# An antibody Fv against the restriction enzyme NspV

Target, the type II restriction enzyme NspV from Nostoc sp.: TILTIEALRTEAAIFSAAESIHPEPLLYGVTDGKAVGTYIEQKFRLYLKEHYEFVQGNSASGIDFPGLLVDVKVTSIRQPQSSCPFKSARQKIFGLGYSLLIFVYDKIDNSTNRTATLNILHTIYVSAERTADFQMTRGIRNILANEGNKDDLIAFMSDRNLPVDEIEAGNVADEILRNPPMQGFLTISNALQWRLQYGRVIERAGQEDGILTVYRNNP

Starting Fv: VH: QVQLVESGGGVVQPGRSLRLSCTASGFTFDDYAMHWVRQAPAKGLEWVAVIWYDGSNKYYADSVKGRFTFSRDNSQDTLYLQLNSLRPEDTAVYYCARHPLYSGSKYGAFDIWGQGTMVTVSS VL: AIRMTQSPSSFSASTGDRVTITCRASQDISSYVAWYQQKSGKAPKFLIYAASTLQSGVPSRFSGSGSGTDFTLTINSLQSEDFATYYCQQYYSTPYTFGQGTRVEIT

Predicted structure:
């Protein structure tokens, strides 16, 4: 069966529920969040391969499901963040260029039994247009709502230290005027890689178009 | 065809070392955690160690902890088990085994085994 | 470590017999039990996982049952190729542990 985004979301919910209750003895004593994340990403891909056909990601594509333009992120509820490759400053305004499927876990070790459970508390799908930076898009949308011009946009981008030169800033401003961005819901920090913070999408899941609750561990 | 082939066994004196290898073929090696399981002559099976798919984490049985070291080379689809400070009770056939990491209900222990390599530790 | 205790240690049987092997865990391990068949000089062969689910390609005469601490492997109508040693194994926690084995011998 060919994997679709709808099937991906359905299967992610099933996977999240199953993963939340079964023991993970190989995760006992593991404190490295990157290691936990990679382990779960691998397990989820293998789970899908049993019934679905899809293009798998590699280092060149930089995302897990390039045929669907979806990347999987696995993060702890205690500090829900991750990184991704910097491709362009435009990503803070227009989005990453792909959607996110985010598994948010709380890992519980049982020292008596020497095993662990990886409780998936939230699984969230964020459409590509919602992956832009919250403060950057909010400011830009406010400028546009008050009939600001190209110079106003360039000044705002400079004031917020968007990493662009004068020529690129002008091009981005022209693009904003032609195609106003949607409100983004990530917090994206400037760094060698983007630091993506997910607190807002966890809070707003199910309350915003394009920020979908796929799974929630409901008590 | 999915296959695991162990090598490196032999006869050694107590206190000496051996290095076992296990070569995989027919599947995507770096998708799987891998194990060593041993069997003393005319005895049952004993789990020895597990290594994560990327080699980043390892767990050992108490009987070998501190003496054995498990590693993998994913570029060559090969597992290694370094056996140091060998004792007569380490005498066994050593099997490598594949850990299926699919769904919880299909999460079995060891679905593919090699044919084993014999280690004999005697004075 | 979780101890797995098999009984009996050996069993004599004829072709066509129904054979039952039991395995007891020293603590509740839910259904995280696998069963293996091993013939002399050969590697173990994976038969059953999750206490009761047959691995693909395993004949339907094999079945598993149990949950918690008590588990059973049943061979319904024993065939000549089934004379072997059988092992249970828990995969609930590390260290993973096996039962001591049950040898099914021809009468």
């Amino acid at each position: 069966t060919i994997l679709t985004i709808e099937a991906l979301r359905t299967e992610a919910a099933i996977f999240s529920a199953a993963e939340s209750i079964h023991p993970e003895p190989l995760l006992y004593g593991v404190t490295d969040g990157k290691a936990v994340g990679t382990y779960i990403e691998q397990k989820f891909r293998l789970y899908l391969k049993e019934h679905y056909e899809f293009v798998q990601g590699n280092s060149a594509s930089g995302i897990d499901f390039p045929g669907l333009l979806v990347d999987v992120k696995v993060t702890s509820i205690r500090q829900p963040q991750s990184s991704c490759p910097f491709k362009s400053a435009r990503q803070k305004i227009f989005g990453l260029g792909y959607s996110l499927l985010i598994f948010v876990y709380d890992k519980i070790d049982n020292s008596t039994n020497r095993t662990a459970t990886l409780n998936i508390l939230h699984t969230i799908y964020v459409s590509a247009e919602r992956t832009a930076d919250f403060q950057m898009t909010r400011g830009i949308r406010n400028i546009l709502a008050n009939e600001g011009n190209k110079d106003d946009l360039i000044a705002f981008m400079s004031d917020r230290n968007l990493p662009v030169d004068e020529i690129e800033a002008g091009n981005v401003a022209d693009e904003i005027l032609r195609n106003p961005p949607m409100q983004g819901f990530l917090t994206i920090s400037n760094a060698l890689q983007w630091r993506l913070q997910y607190g807002r999408v966890i809070e707003r899941a199910g309350q915003e178009d394009g920020i979908l609750t796929v799974y929630r561990n409901n008590p | 065809q999915v296959q695991l082939v162990e090598s490196g066994g032999g006869v050694v004196q107590p206190g000496r070392s051996l290095r076992l290898s296990c070569t995989a073929s027919g599947f995507t090696f770096d998708d799987y955690a891998m194990h060593w399981v041993r069997q003393a002559p005319a005895k049952g099976l004993e789990w020895v160690a597990v290594i994560w798919y990327d080699g980043s984490n390892k767990y050992y049985a108490d009987s070998v902890k501190g003496r054995f070291t498990f590693s993998r080379d994913n570029s060559q689809d090969t597992l290694y088990l370094q056996l140091n400070s060998l004792r007569p009770e380490d005498t066994a056939v050593y099997y490598c085994a594949r850990h299926p990491l699919y769904s919880g209900s299909k999460y079995g222990a060891f679905d593919i085994w090699g044919q084993g390599t014999m280690v004999t530790v005697s004075s | 470590a979780i101890r797995m205790t098999q009984s009996p240690s050996s069993f004599s049987a004829s072709t066509g017999d129904r054979v039952t092997i039991t395995c007891r865990a020293s603590q509740d391990i839910s259904s995280y039990v696998a069963w293996y068949q091993q013939k002399s000089g050969k590697a173990p062969k994976f038969l059953i996982y999750a206490a009761s689910t047959l691995q693909s390609g395993v004949p339907s005469r094999f079945s598993g049952s149990g949950s918690g601490t008590d588990f059973t492997l049943t061979i319904n109508s024993l065939q000549s190729e089934d004379f072997a040693t059988y092992y249970c194994q828990q995969y609930y926690s590390t260290p993973y542990t096996f039962g001591q084995g049950t040898r099914v011998e021809i009468t």

The site comprised a stretch of helix and loop from Phe15 to Val30, a helical face from Ala35 to Glu50, and the segment Asn113 to Thr115. Antibody residues are labelled heavy or light, and unlabelled residues belong to the target. Numbering runs sequentially along each chain. All complexes were modelled, and every binding outcome was predicted from them rather than measured.

## The heavy chain around Leu26 and Val30

Step 1 applied heavy D30S+Y59W to the starting Fv, the first baseline. The backbone of heavy Asp30 had hydrogen-bonded to Gln42, while heavy Tyr59 had rested on Leu26 and bonded to the backbone of Leu26 and Tyr28. Predicted affinity rose slightly, and both swaps were kept. Heavy Ser30 only grazed Gln42, and heavy Trp59 covered Leu26 and Val30. Added nonpolar contact may have offset the lost hydrogen bonds.

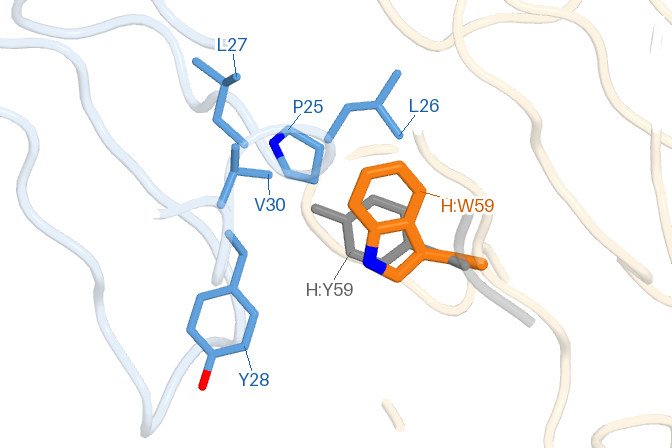
Heavy Y59W, with the old side chain gray, the new one orange, and target residues including Leu26, Tyr28 and Val30 blue. Dashes in these pictures mark polar contacts in a single prediction; the text follows the consensus of the predictions, so the two can differ.

Step 2 made heavy W59Y+K106Y. Heavy Trp59 had covered Leu26 and Val30, whereas heavy Lys106 in CDR-H3 had no stable partner. Predicted affinity fell sharply, and the baseline stood. The Fv could not be placed reliably, so no contacts explained the loss. Since the starting Fv had accommodated heavy Tyr59, heavy K106Y was the likelier cause.

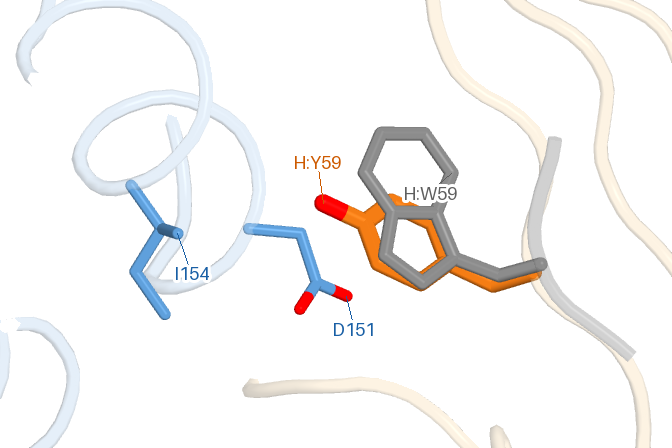
Heavy W59Y with Asp151 and Ile154, the previous binder overlaid on the new pose.

Step 3 combined heavy A33Y+W59Y+L101V. Heavy Ala33 had brushed Leu26, heavy Trp59 had covered Leu26 and Val30, and heavy Leu101 had met Tyr39 and Leu46. Predicted affinity hardly moved, and the swaps were dropped. Heavy Tyr33 leaned on Leu26, heavy Tyr59 regained its backbone bonds, and heavy Val101 met Gln42 and Leu46. Light Tyr92 lost its hold on Thr115, so gains and losses may have cancelled.

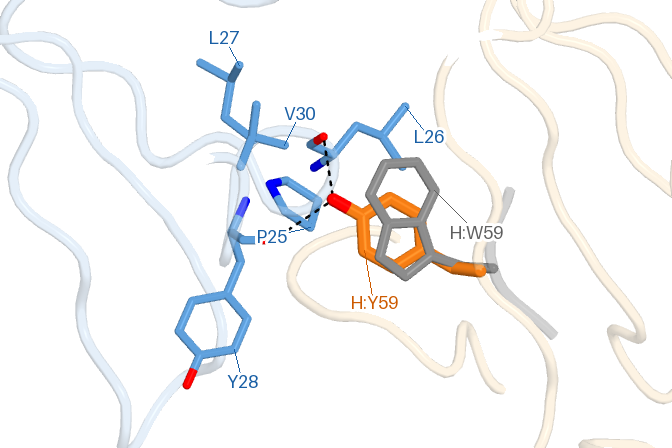
Heavy W59Y beside Leu26, Tyr28 and Val30.

Step 4 tried heavy N57Y+W59Y in CDR-H2, where heavy Asn57 had made no lasting contact and heavy Trp59 had spanned Leu26 and Val30. By the model, this Fv was slightly more likely to bind, and it became the baseline. Heavy Tyr57 took over Val30 while heavy Tyr59 bonded to the Leu26 and Tyr28 backbone. That division of labour probably helped, although heavy Tyr102 left Tyr47.

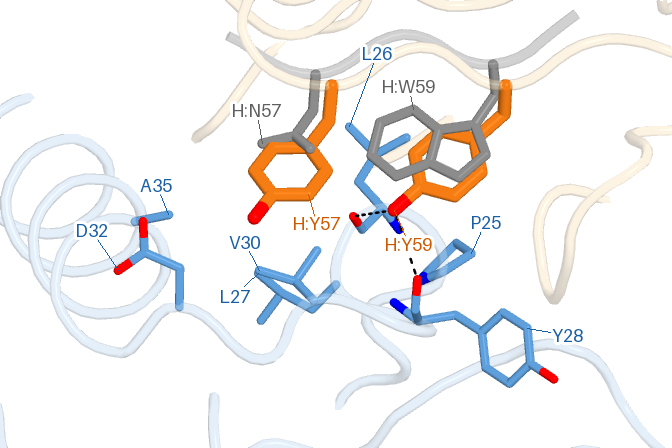
Heavy N57Y+W59Y near Leu26, Tyr28 and Val30.

## Heavy position 57 and the other loops

Step 5 made heavy Y57N + light A50W. Heavy Tyr57 had lain against Val30, and light Ala50 in CDR-L2 had no regular contact. The model found binding far less likely, and neither swap was kept. No trustworthy pose emerged. Heavy Asn57 had been tolerated earlier, suggesting that the bulky light Trp50 fitted poorly.

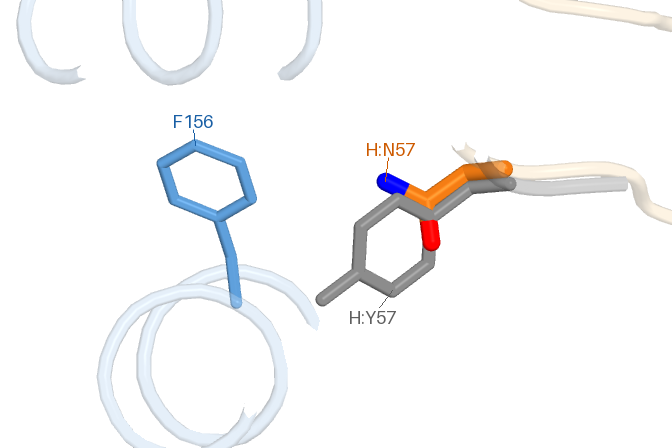
Heavy Y57N with Phe156, the previous binder overlaid on the new pose.

Step 6, heavy Y57N+L101M, replaced residues that had touched Val30 and Tyr39, respectively. A slight fall in predicted affinity left the baseline unchanged. Heavy Met101 reached Tyr39 and Leu46, but heavy Asn57 merely skimmed Leu26 and Val30. Uncovering the nonpolar Val30 was a plausible cost.

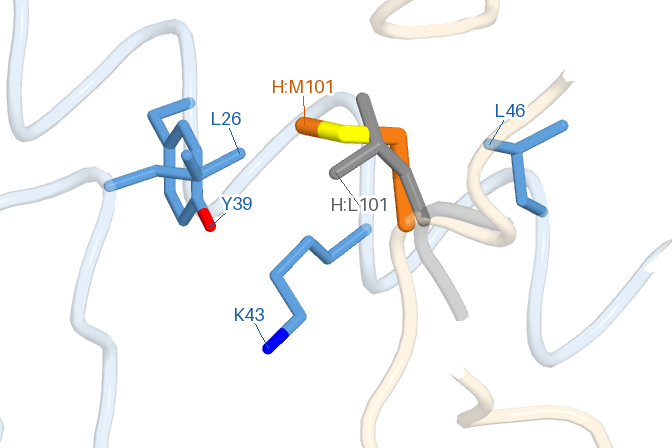
Heavy L101M among Leu26, Tyr39, Lys43 and Leu46.

Step 7 tested heavy Y57I alone, exchanging the ring on Val30 for a branched aliphatic group. Predicted affinity stayed level, and heavy Tyr57 remained. Heavy Ile57 also covered Val30, which suggested that this contact did not require an aromatic ring. Elsewhere, heavy Trp52 lost Val30 and heavy Ser103 met Tyr47.

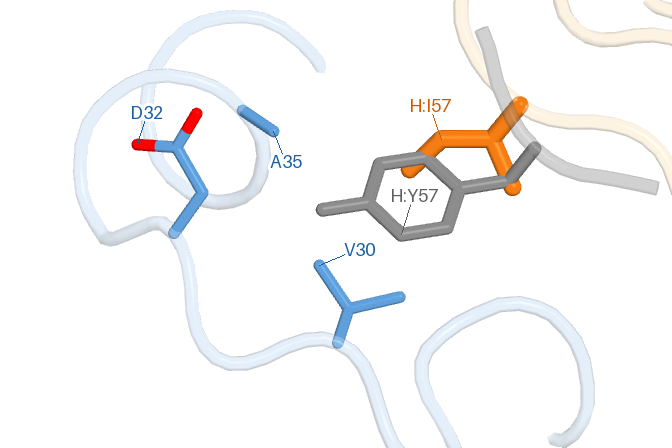
Heavy Y57I beside Val30, Asp32 and Ala35.

Step 8 joined heavy A33F+Y57I with light S30R+Y96F. Heavy Ala33 had scarcely reached Leu26, heavy Tyr57 had covered Val30, light Ser30 had no steady partner, and light Tyr96 had rested on Pro25. Predicted affinity rose, and all four swaps entered the baseline.

Heavy Phe33 lay against Leu26 and Tyr39, heavy Ile57 held Val30, light Arg30 hydrogen-bonded to the Ile21 backbone, and light Phe96 touched Pro25 and Leu26. Heavy Leu101 gained Gln42, Lys43 and Leu46, while heavy Trp52 gave up Leu26 and Val30. Better nonpolar fit and the new bond may both have contributed, but no single swap could be credited.

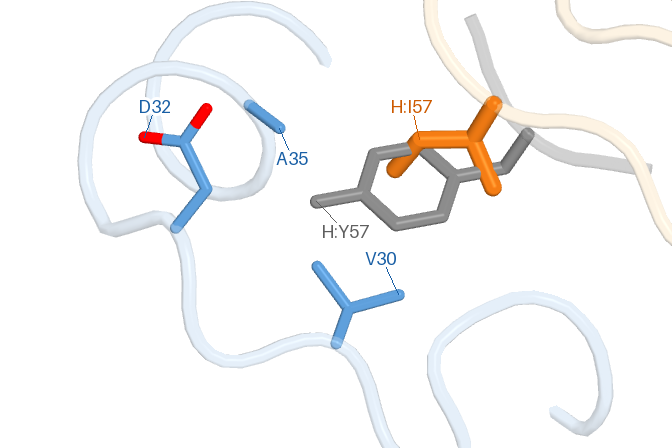
Heavy Y57I with Val30, Asp32 and Ala35.

## CDR-H3 and the helices bearing Phe15 and Tyr47

Step 9 introduced heavy H99R+S103M. Heavy His99 had sat against Leu26, and heavy Ser103 had grazed Phe15, Lys43 and Tyr47. Predicted affinity fell slightly, so the pair was discarded. Heavy Arg99 formed a salt bridge with Glu24, and heavy Met103 found no stable contact. The bridge perhaps failed to repay losses in the light chain, including the bond from light Tyr92 to Thr115.

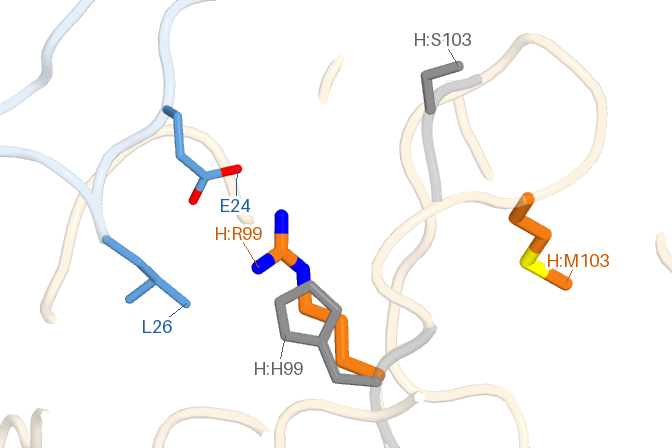
Heavy H99R+S103M with Glu24 and Leu26, the previous binder overlaid on the new pose.

Step 10 made the single swap heavy S105W, at a serine with no lasting target contact. The Fv became more likely to bind, by the model, and was adopted as the baseline. Heavy Trp105 settled against Phe15, Ala18, His22, Lys43 and Tyr47 and hydrogen-bonded to Glu19. An indole offers both a broad nonpolar face and a hydrogen-bond donor, which apparently suited this patch between helices. The gain came despite heavy His99 leaving Leu26 and light Tyr92 losing its bond to Asn113.

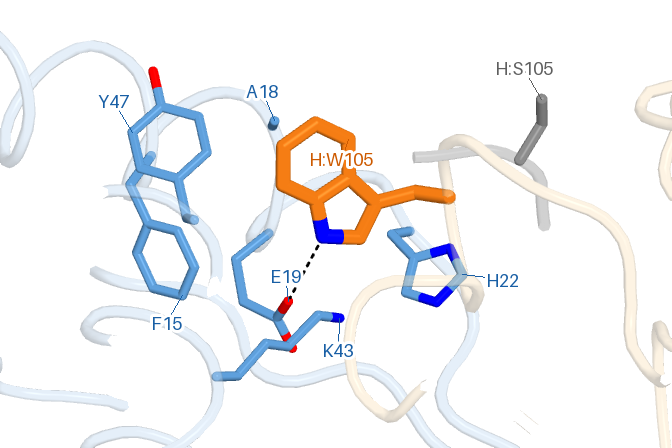
Heavy S105W among Phe15, Ala18, Glu19, His22, Lys43 and Tyr47.

Step 11, heavy S103L+W105S, changed the unengaged heavy Ser103 and removed the indole from that patch. Predicted affinity was about the same, and the baseline was retained. Heavy Ser105 made no steady contact, but heavy Leu103 reached Phe15, Ala18 and Tyr47. The patch could seemingly be covered from either position.

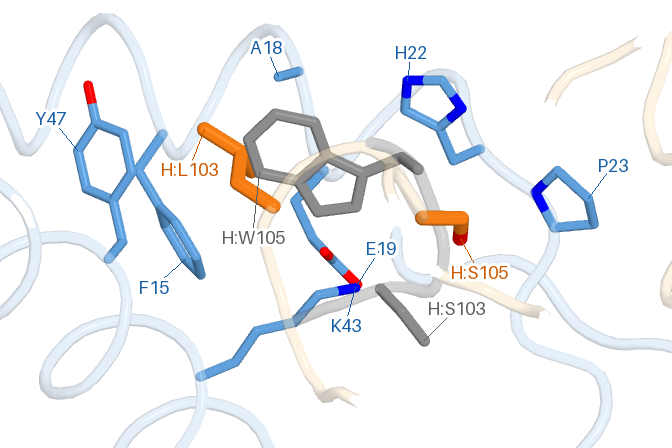
Heavy S103L+W105S near Phe15, Ala18, His22 and Tyr47.

Step 12 exchanged aromatics with heavy F33W+W105Y. Heavy Phe33 had touched Leu26 and Tyr39, and heavy Trp105 had spanned the two helices. Predicted affinity fell, and both swaps were rejected. Heavy Trp33 added Gln42, but heavy Tyr105 kept only His22. Heavy Tyr53 also lost Tyr39, and heavy Tyr59 its bond to Leu26. Either the uncovered patch or crowding by heavy Trp33 could have been responsible.

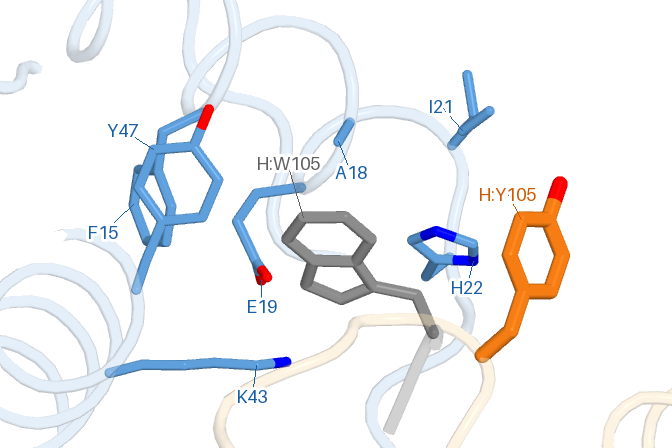
Heavy W105Y with Phe15, Glu19, His22 and Tyr47.

## The edges at Arg114 and Glu50

Step 13 made light T94V in CDR-L3. The threonine had touched Pro25 and bonded through its backbone to Arg114. The model judged binding about equally likely, and the swap was set aside. Light Val94 preserved both interactions, so the hydroxyl appeared dispensable.

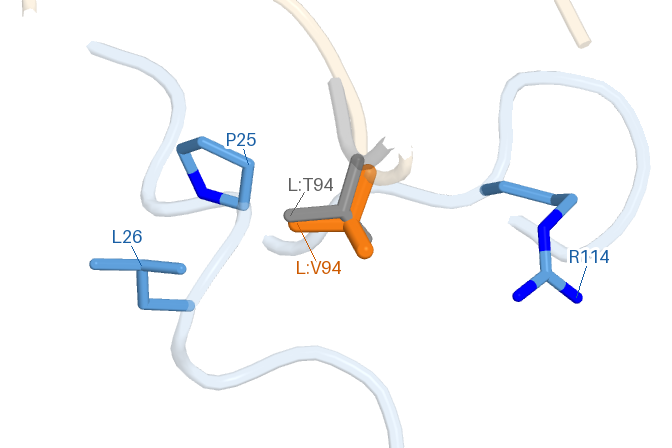
Light T94V beside Pro25, Leu26 and Arg114.

Step 14 combined heavy Y102R+S103M with light T94V. Heavy Tyr102 had lain against Tyr47 and Glu50, heavy Ser103 had been unengaged, and light Thr94 had held Pro25 and Arg114. Predicted affinity was essentially unchanged, and the baseline stood. Heavy Arg102 formed a salt bridge with Glu50, while light Val94 made only glancing contacts. Heavy Met103 covered Phe15, Ala18, Glu19 and Tyr47 as heavy Trp105 withdrew from Phe15, Ala18 and Lys43, suggesting competition for one surface.

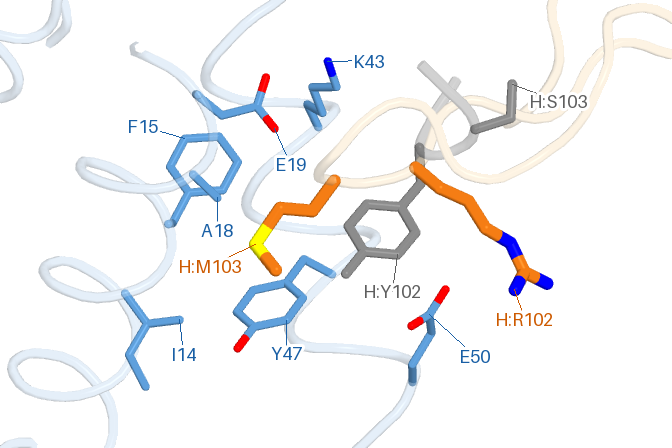
Heavy Y102R+S103M near Phe15, Ala18, Tyr47 and Glu50.

Step 15 tried heavy Y102R+S103M+K106D. Of the old residues, only heavy Tyr102 had steady partners, Tyr47 and Glu50. Predicted affinity neither rose nor fell appreciably, and nothing was carried forward. Heavy Arg102 paired with Glu50, heavy Met103 covered the patch and Ile14, and heavy Asp106 stayed unengaged. Lost CDR-H2 contacts with Leu26, Ala35 and Tyr39 may have balanced these gains.

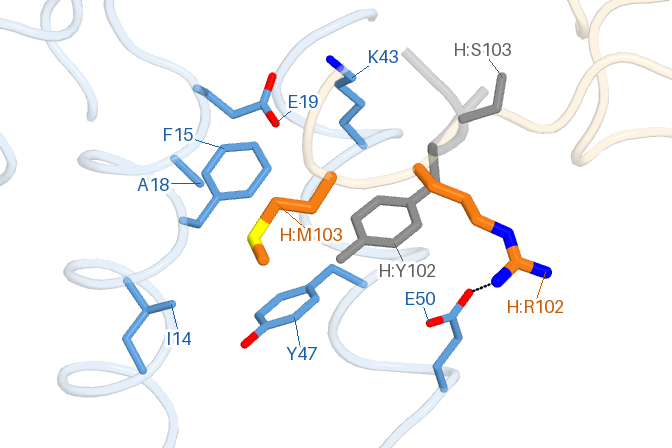
Heavy Y102R+S103M with Ile14, Phe15, Tyr47 and Glu50.

## The interface as a whole

The best design came from step 10 and carried heavy D30S+A33F+N57I+S105W and light S30R+Y96F. Its interface was modelled with confidence, and its predicted affinity was far above that of the starting Fv.

Final Fv: VH: QVQLVESGGGVVQPGRSLRLSCTASGFTFSDYFMHWVRQAPAKGLEWVAVIWYDGSIKYYADSVKGRFTFSRDNSQDTLYLQLNSLRPEDTAVYYCARHPLYSGWKYGAFDIWGQGTMVTVSS VL: AIRMTQSPSSFSASTGDRVTITCRASQDIRSYVAWYQQKSGKAPKFLIYAASTLQSGVPSRFSGSGSGTDFTLTINSLQSEDFATYYCQQYYSTPFTFGQGTRVEIT

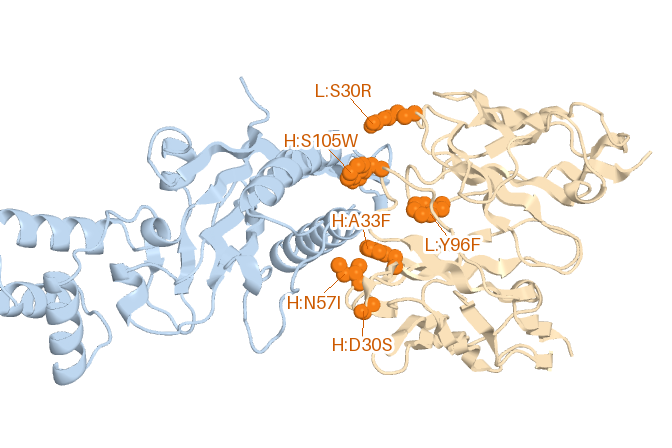
The final complex, with NspV pale blue, the Fv pale orange and side chains differing from the start as orange spheres.

The predictions favored nonpolar cover for Leu26, Val30 and Tyr39, supplied by heavy Phe33, Trp52, Tyr53 and Leu101, with isoleucine or tyrosine at heavy 57. They also favored a hydrophobic side chain against Phe15, Ala18 and Tyr47. Heavy Trp105 gave the only gain traced to a single swap, and heavy Leu103 substituted about equally well. Around these patches, heavy Tyr59 and light Arg30 hydrogen-bonded to target backbone, while CDR-L3 held Pro25 and Asn113 to Thr115.

Designs that added a salt bridge to Glu24 or Glu50, or a second hydrophobic residue at the Phe15 patch, brought no predicted gain. The model disfavored heavy F33W+W105Y and, most strongly, the designs with large aromatics at heavy 106 or light 50, although those swaps were never tested alone.